The target is a GNAT family N-acetyltransferase from Planctomycetia.

Target sequence: MNIPTTVNSLNDEPFAVVEQFSEVQIVQLHELVQQQWWGGKRTLEQVRIMAANSSLTIGLADAASGRLIGFCRALTDFIFRATIYDVMVDRAYQGQGLGGKLLDTLCNHPRMQEVSQIYLACEPRLFPFYERWGFKVYEARTEWMVKVQREEL

Starting nanobody, numbered sequentially along the chain: QVQLVESGGGSVQAGGSLRLSCAASGVTISNYDLGWFRQAPGKQREFVAAITKADSRTYYADSVKGRFTITRDNAKNTMYLQMDSLKPEDTAVYYCNAERFLGRYSGERYWGQGTQVTVSS

Folding the sequences together gives this model.
């Protein structure tokens, strides 16, 4: 009989939540980014800058080894708006509900409880997943505009 | 009091080798992730190599892969960086680092004072 693994996983002892990263964990975060189709051109130094300048960063580390195997981040003023970015789980650890644990940790974070609206962008195939945390397709009266200053290589 | 002391720096011609040592006191290095970083004049400090505490997994910057090897000797409480096929671009002050994060909000981070490596062409 299989016990489900969700944001409130019964097995959270195998994985520790981290919010500060060792230098080794920053290297491991870069390795995680390299697993993503969009992340192959991002450098270690860019990843270090991203982590240092995000309002919140949540990592999941193997409790025994300290190896970083999951990550997400938010940019926020902690009062009105937050945007979640880069929800990632190491390929070898997928299918265990760890994406949900990242979201649960970030959304239930004490510093996020004053935030009026939390945003993210995802492929439509992931809508059912994020809907479990109350996300819905955003129907705004305003539109996003973009200024492209640098191409991501 | 915790101290990390680098040694083994110096001047060498391109293509040569050096071995850096980082001797630790006040901590037992087997409990720490260990790393080497470097800083050239006018540049930010950059990652060079690391070795994890639990399984001794190693990581290297792309610029040094295949040329540098990080090891540790827990019995001597010392880690090493073997630097082969040195290039002028490897010229920098090299720093050792020991880190242990014990929980969600806590951890220890130590840096050495650095040792100069100069590679002439």
């Amino acid at each position: 009989m299989n016990i489900p693994t969700t944001v409130n996983s019964l097995n959270d002892e195998p994985f520790a939540v981290v919010e500060q990263f060792s230098e080794v964990q920053i290297v491991q975060l870069h390795e995680l980014v390299q697993q993503q189709w969009w992340g192959g051109k991002r450098t270690l130094e860019q990843v270090r800058i991203m982590a240092a300048n995000s309002s919140l960063t949540i990592g999941l580390a193997d409790a025994a080894s300290g190896r970083l195997i999951g990550f997400c981040r938010a940019l926020t003023d902690f009062i009105f708006r937050a945007t979640i970015y880069d929800v990632m789980v190491d390929r070898a650890y997928q299918g265990q509900g760890l994406g949900g644990k990242l979201l649960d940790t970030l959304c239930n974070h004490p510093r996020m409880q004053e935030v009026s609206q939390i945003y993210l962008a995802c492929e439509p195939r992931l809508f059912p997943f994020y809907e479990r945390w109350g996300f819905k397709v955003y129907e705004a009266r305003t539109e996003w505009m973009v200024k492209v200053q640098r191409e991501e290589l | 009091q915790v101290q990390l002391v680098e040694s083994g720096g110096g001047s060498v011609q391109a293509g040569g080798s050096l071995r850096l040592s980082c001797a630790a006191s006040g901590v037992t290095i087997s409990n720490y992730d260990l790393g080497w970083f470097r800083q050239a004049p006018g540049k930010q400090r950059e990652f060079v190599a690391a070795i994890t505490k639990a399984d001794s997994r190693t990581y290297y910057a792309d610029s040094v892969k295949g040329r540098f090897t990080i090891t540790r000797d827990n019995a001597k409480n010392t880690m090493y960086l073997q630097m082969d096929s040195l290039k002028p671009e490897d010229t920098a002050v090299y720093y050792c680092n020991a880190e242990r994060f014990l929980g969600r909000y806590s951890g220890e981070r130590y840096w050495g004072q650095g040792t100069q490596v100069t590679v002439s062409s």

All structures here, and the effects of every sequence change, are computed rather than measured.

Q: What do A50Y and Y59N do together in the binder's CDR2?

A: They are predicted to be very harmful, and the starting design remains the incumbent, or running best. Binder A50 only grazes target V24, while Y59 lies against target V27 and hydrogen-bonds to Q28. The candidate cannot be placed reliably. Crowding at 50 or lost reach at 59 could be responsible.

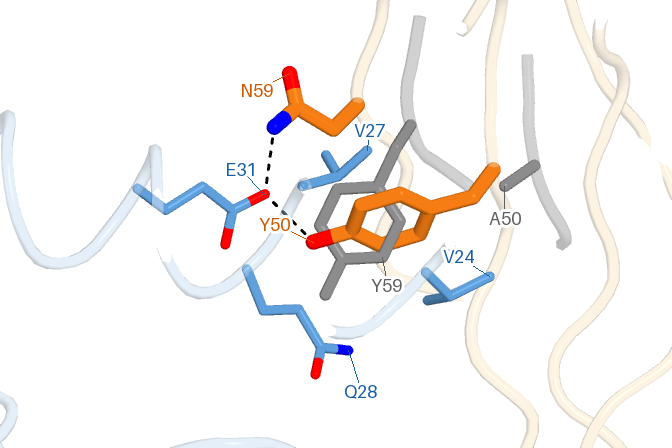
Y59N and A50Y near target V24, V27, Q28 and E31, with old side chains gray, new ones orange and target residues blue. These views use one predicted model apiece and draw its polar contacts as dashes; a bond that most other predictions lack is treated as absent in the text.

Q: What follows from R104E, a charge reversal in CDR3?

A: Predicted affinity falls steeply. The binder's arginine rests against target V17 and E19, forming a salt bridge with the latter. Glutamate would probably replace that attraction with repulsion, though the new pose is too uncertain to show it.

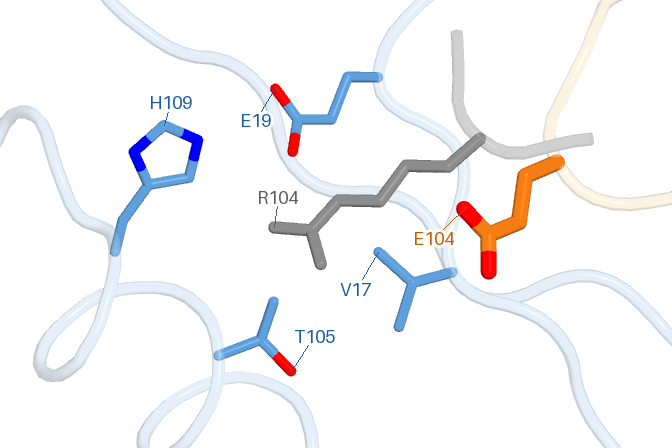
R104E with target V17, E19, T105 and H109.

Q: How does Y105R fare, one position along?

A: It is predicted to be harmless, without gain, so the incumbent stays. Arginine keeps the tyrosine's contact with target E19 and adds a salt bridge, and the pose shifts. An extra charge pair need not pay, perhaps because binder R104 already engages this glutamate in the incumbent.

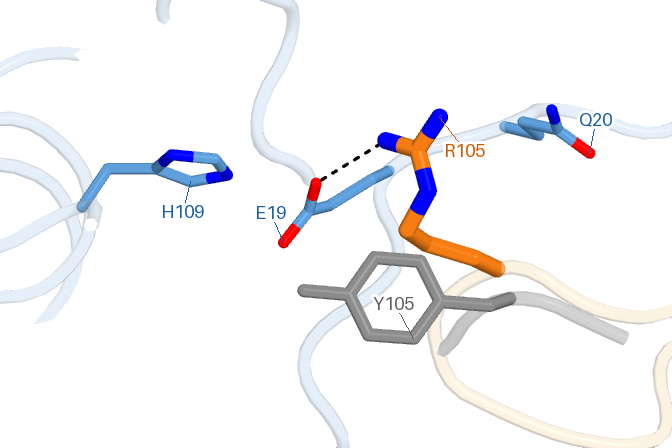
Y105R with target E19, Q20 and H109.

Q: What about E99M in CDR3?

A: This swap is predicted to impair binding severely, and no dependable pose emerges. Binder E99 touches target S22 and E23 and hydrogen-bonds to the E23 backbone. Methionine removes a like-charge pairing with E23 but cannot replace the carboxylate's hydrogen bond, which may matter more.

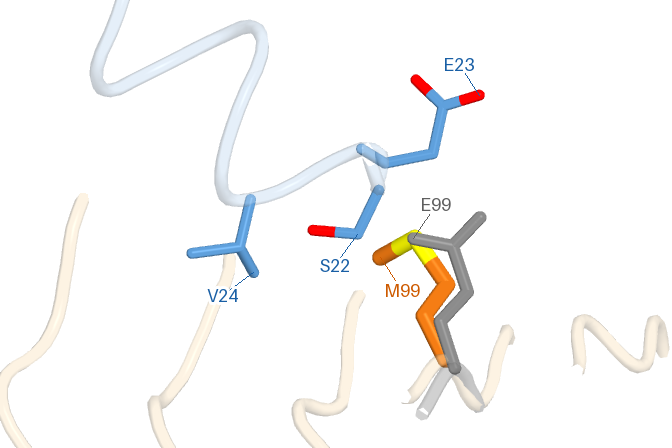
E99M, laid onto the earlier design's pose, with target S22, E23 and V24.

Q: How do Y59F in CDR2 and F101W in CDR3 combine?

A: The pair is computed to be unfavorable, and its placement is uncertain. Phenylalanine at 59 lacks the hydroxyl for bonding to target Q28. Tryptophan enlarges the ring at 101, which lies along target Q20, F21 and S22 in the incumbent. Either could explain the decline.

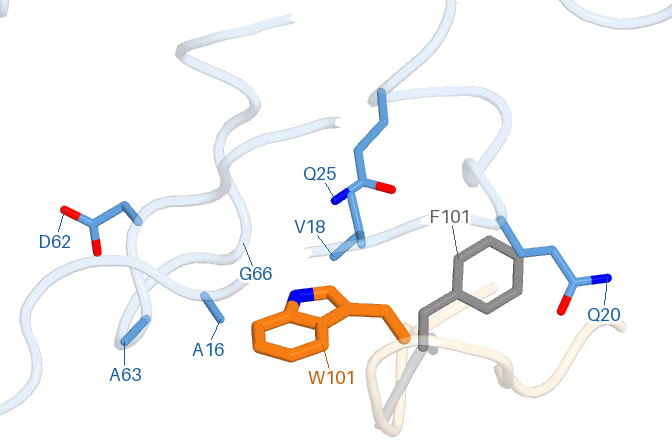
F101W with target A16, V18, Q20, Q25, D62, A63 and G66.

Q: What happens with R57N in CDR2?

A: It is predicted to be tolerated, leaving the incumbent in place. The binder's arginine forms a salt bridge with target E31 but also sits near the positive R67. Asparagine has no lasting contact, while binder F101 picks up target Q25. The lost attraction and relieved repulsion may roughly cancel.

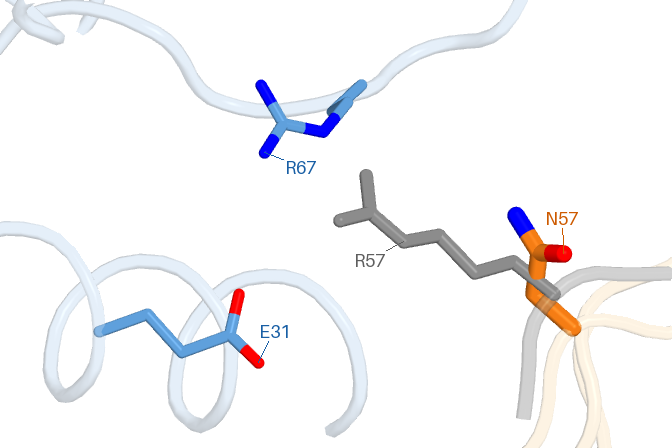
R57N with target E31 and R67.

Q: What does G107I do in CDR3?

A: Predicted affinity rises sharply, and this candidate becomes the incumbent. Glycine makes no persistent contact, whereas isoleucine settles against target loop residues Q20, F21 and S22. The pose shifts, and binder F101 leaves those residues for target A16 and V18. The branched, nonpolar side chain probably fits this stretch well, and may also stiffen CDR3.

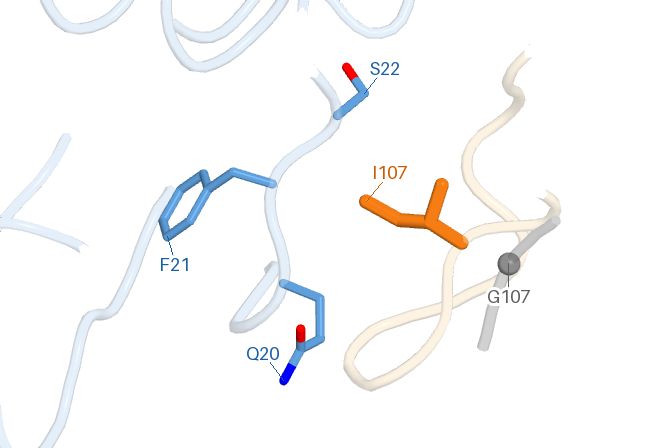
G107I with target Q20, F21 and S22.

Q: What comes of A54Y in CDR2 with F101I in CDR3?

A: Together they are predicted to improve binding, and both are carried forward. Alanine at 54 touches target S65, and the larger tyrosine reaches A64 too. Position 101 trades target A16 and V18 for the helix residue Q25, and binder T52 gains contact with target V24. Broader coverage may help, but neither swap can take the credit alone.

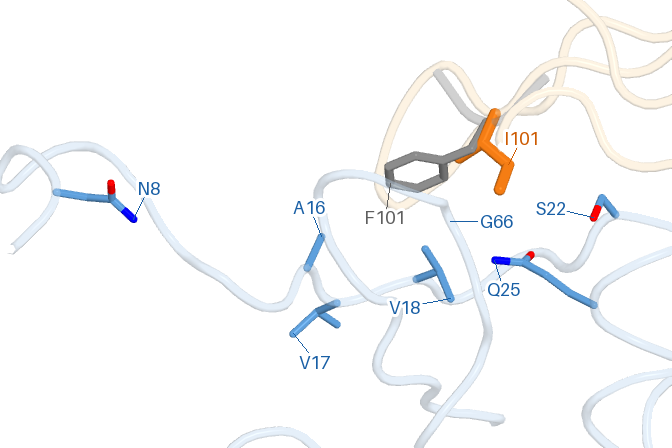
F101I with target N8, A16, V17, V18, S22, Q25 and G66.

Q: How does CDR3 respond to R104V with I107G?

A: The combination is predicted to be highly damaging, with no trustworthy pose. Binder R104 now holds target E19 through a backbone hydrogen bond as well as the salt bridge, and still touches V17. Valine has no charge, and glycine removes the side chain covering target Q20 to S22. Earlier single swaps suggest that both losses matter.

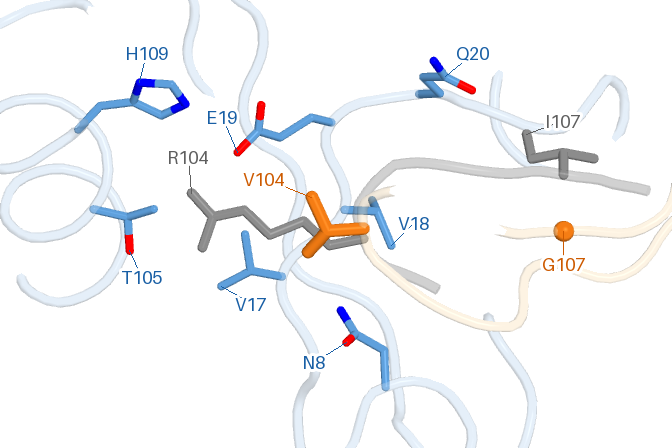
R104V and I107G with target N8, V17, V18, E19, Q20, T105 and H109.

Q: And T52N with Y59V in CDR2?

A: These are computed to be strongly unfavorable, leaving the binder's position unresolved. Binder T52 meets target V24, while Y59 spans V27, Q28 and E31 on the same helix and hydrogen-bonds to Q28. Valine offers neither that reach nor a hydroxyl, although the more polar asparagine at 52 could share the blame.

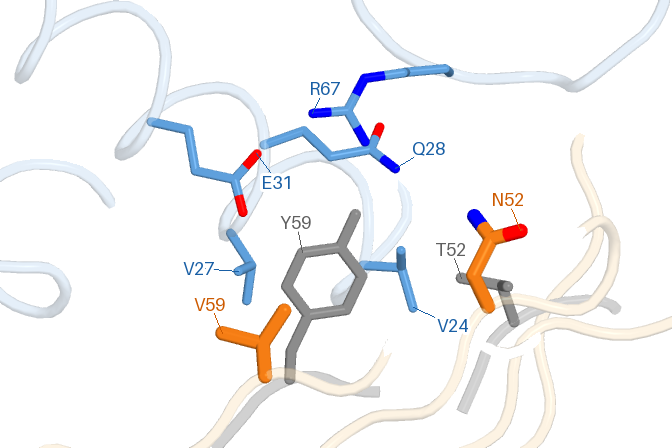
Y59V and T52N with target V24, V27, Q28, E31 and R67.

Q: What is the effect of Y54G in CDR2 plus E99L in CDR3?

A: Predicted affinity falls a long way, and the pose is again doubtful. Glycine removes the ring lying against target A64 and S65. Leucine, like methionine earlier, cannot form E99's side-chain hydrogen bond to the target E23 backbone. That fits a need for a polar group at 99, though this pair does not isolate it.

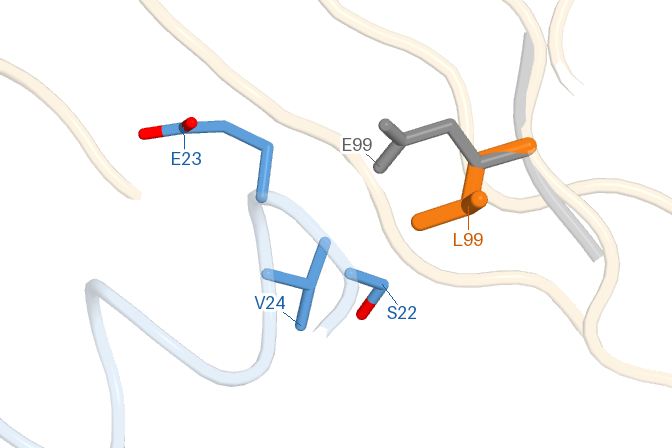
E99L, laid onto the earlier design's pose, with target S22, E23 and V24.

Q: What does K53F bring to CDR2?

A: It is predicted to be helpful and joins the incumbent. Lysine has no stable target contact, but phenylalanine leans on target S65 beside binder Y54. Binder T52 loses its contact with target V24. A second ring probably covers this small loop better than a flexible, charged chain does.

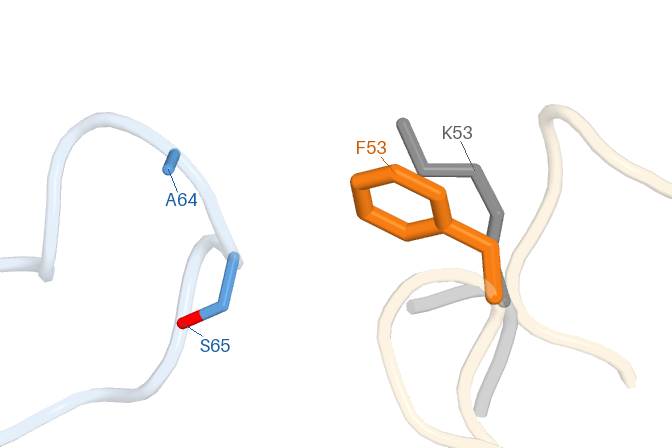
K53F with target A64 and S65.

Q: What does Y105F change in CDR3?

A: Predicted affinity holds about level, and the swap is not kept. Phenylalanine rests against target E19 as tyrosine does, so the hydroxyl appears dispensable.

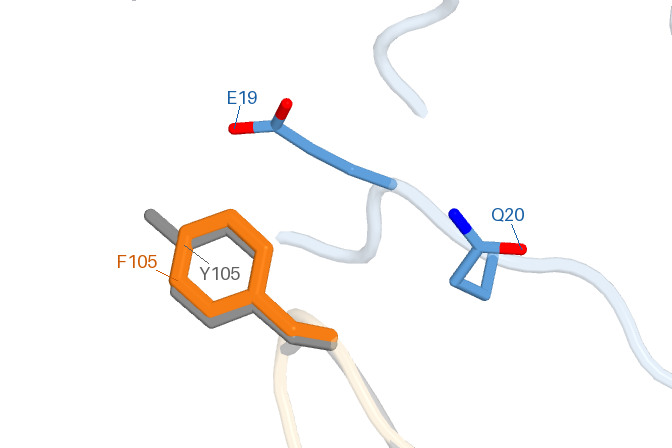
Y105F with target E19 and Q20.

Q: How does R57K play out in CDR2?

A: It is computed to be neutral, so arginine stays. In the incumbent, binder R57 no longer bridges to target E31 but remains near R67. Lysine preserves that like-charge pairing, consistent with the unchanged result.

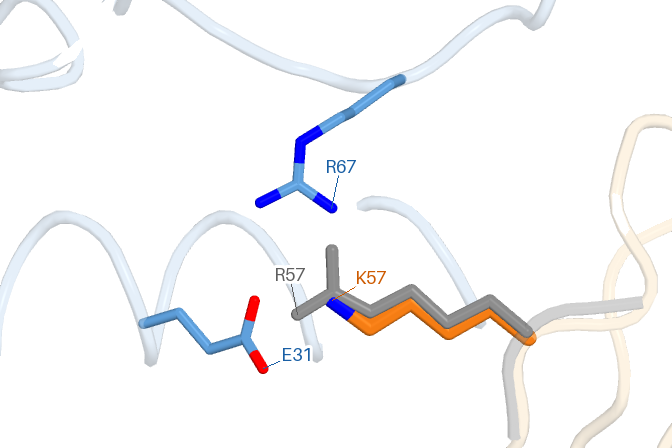
R57K with target E31 and R67.

Q: What results from F53S and Y54G in CDR2?

A: They are predicted to impair binding. The incumbent's rings cover target A64 and S65, and neither small replacement stays in touch with the target. This supports a role for bulk here, without separating the two positions.

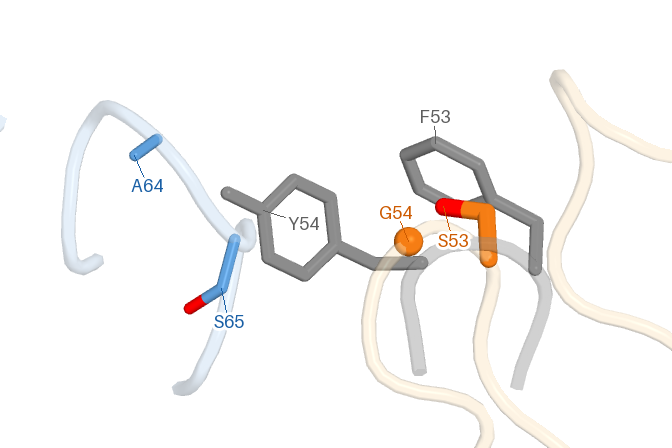
Y54G and F53S with target A64 and S65.

Q: What about Y54R at that same CDR2 site?

A: It is predicted to be harmful. Arginine hydrogen-bonds to the backbone of target A63 and A64 and still touches S65, but binder F53 loses its own contact with S65. The new bonds apparently do not make up for the tyrosine ring and its neighbor's fit.

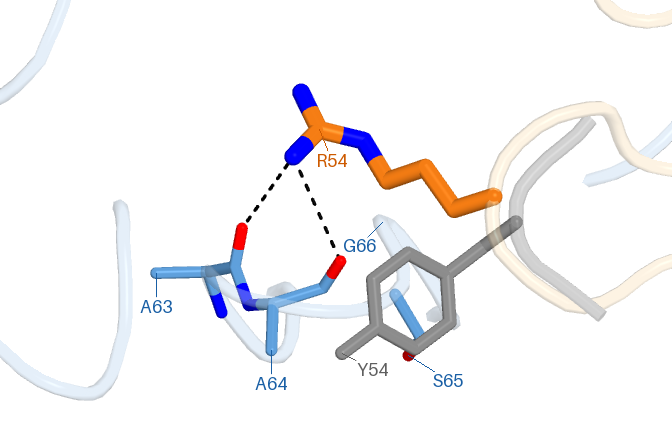
Y54R with target A63, A64, S65 and G66.

Q: How does S106V fare in CDR3?

A: It is predicted to be tolerated, with no advantage, and is not retained. Serine just brushes target Q20, and valine makes no lasting contact, suggesting that this side chain contributes little to the interface.

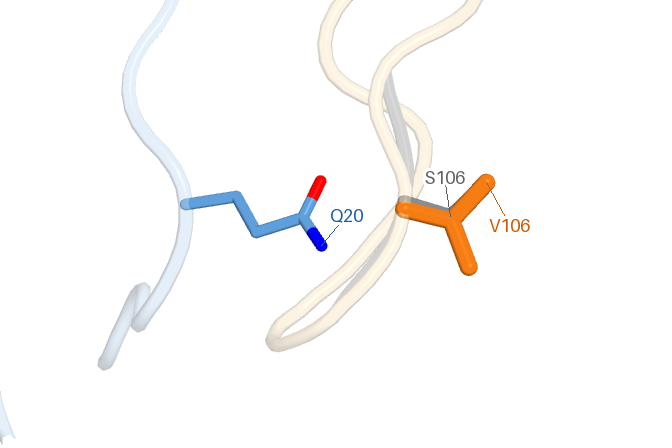
S106V with target Q20.

The best design overall carries K53F, A54Y, F101I and G107I. It is predicted to bind far better than the starting nanobody, with a confidently modelled interface.

Final sequence: QVQLVESGGGSVQAGGSLRLSCAASGVTISNYDLGWFRQAPGKQREFVAAITFYDSRTYYADSVKGRFTITRDNAKNTMYLQMDSLKPEDTAVYYCNAERILGRYSIERYWGQGTQVTVSS

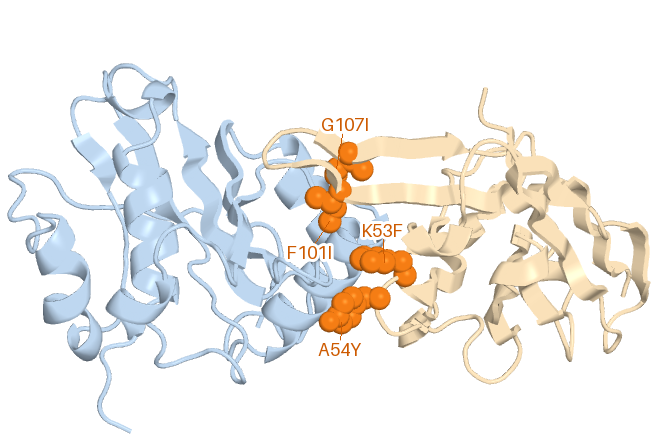
The whole final complex, with the target pale blue, the binder pale orange and side chains that differ from the start as orange spheres.

The predictions favor a binder whose CDR3 follows the target from V17 to E23. Single swaps give the clearest support to arginine at 104 for target E19, isoleucine at 107 against target Q20 to S22, and glutamate at 99 for the target E23 backbone. Binder R109 also hydrogen-bonds to the target F21 backbone, but is untested.

At the target's A64 and S65 loop, the predictions favor aromatic rings at binder 53 and 54. On the helix, binder Y59 bonds to target Q28 and I101 touches Q25, though both are only ever changed alongside another swap. Binder D33, F37 and F47, also untested, meet target V24, E23, and V27 with L44, respectively.

Binder positions 57, 105 and 106 tolerate the swaps tried. The changes to avoid, by these predictions, are a negative charge at 104, a nonpolar residue at 99, glycine at 107, arginine at 54 and shrinking both CDR2 rings. An added salt bridge or hydrogen bond does not by itself ensure a predicted gain.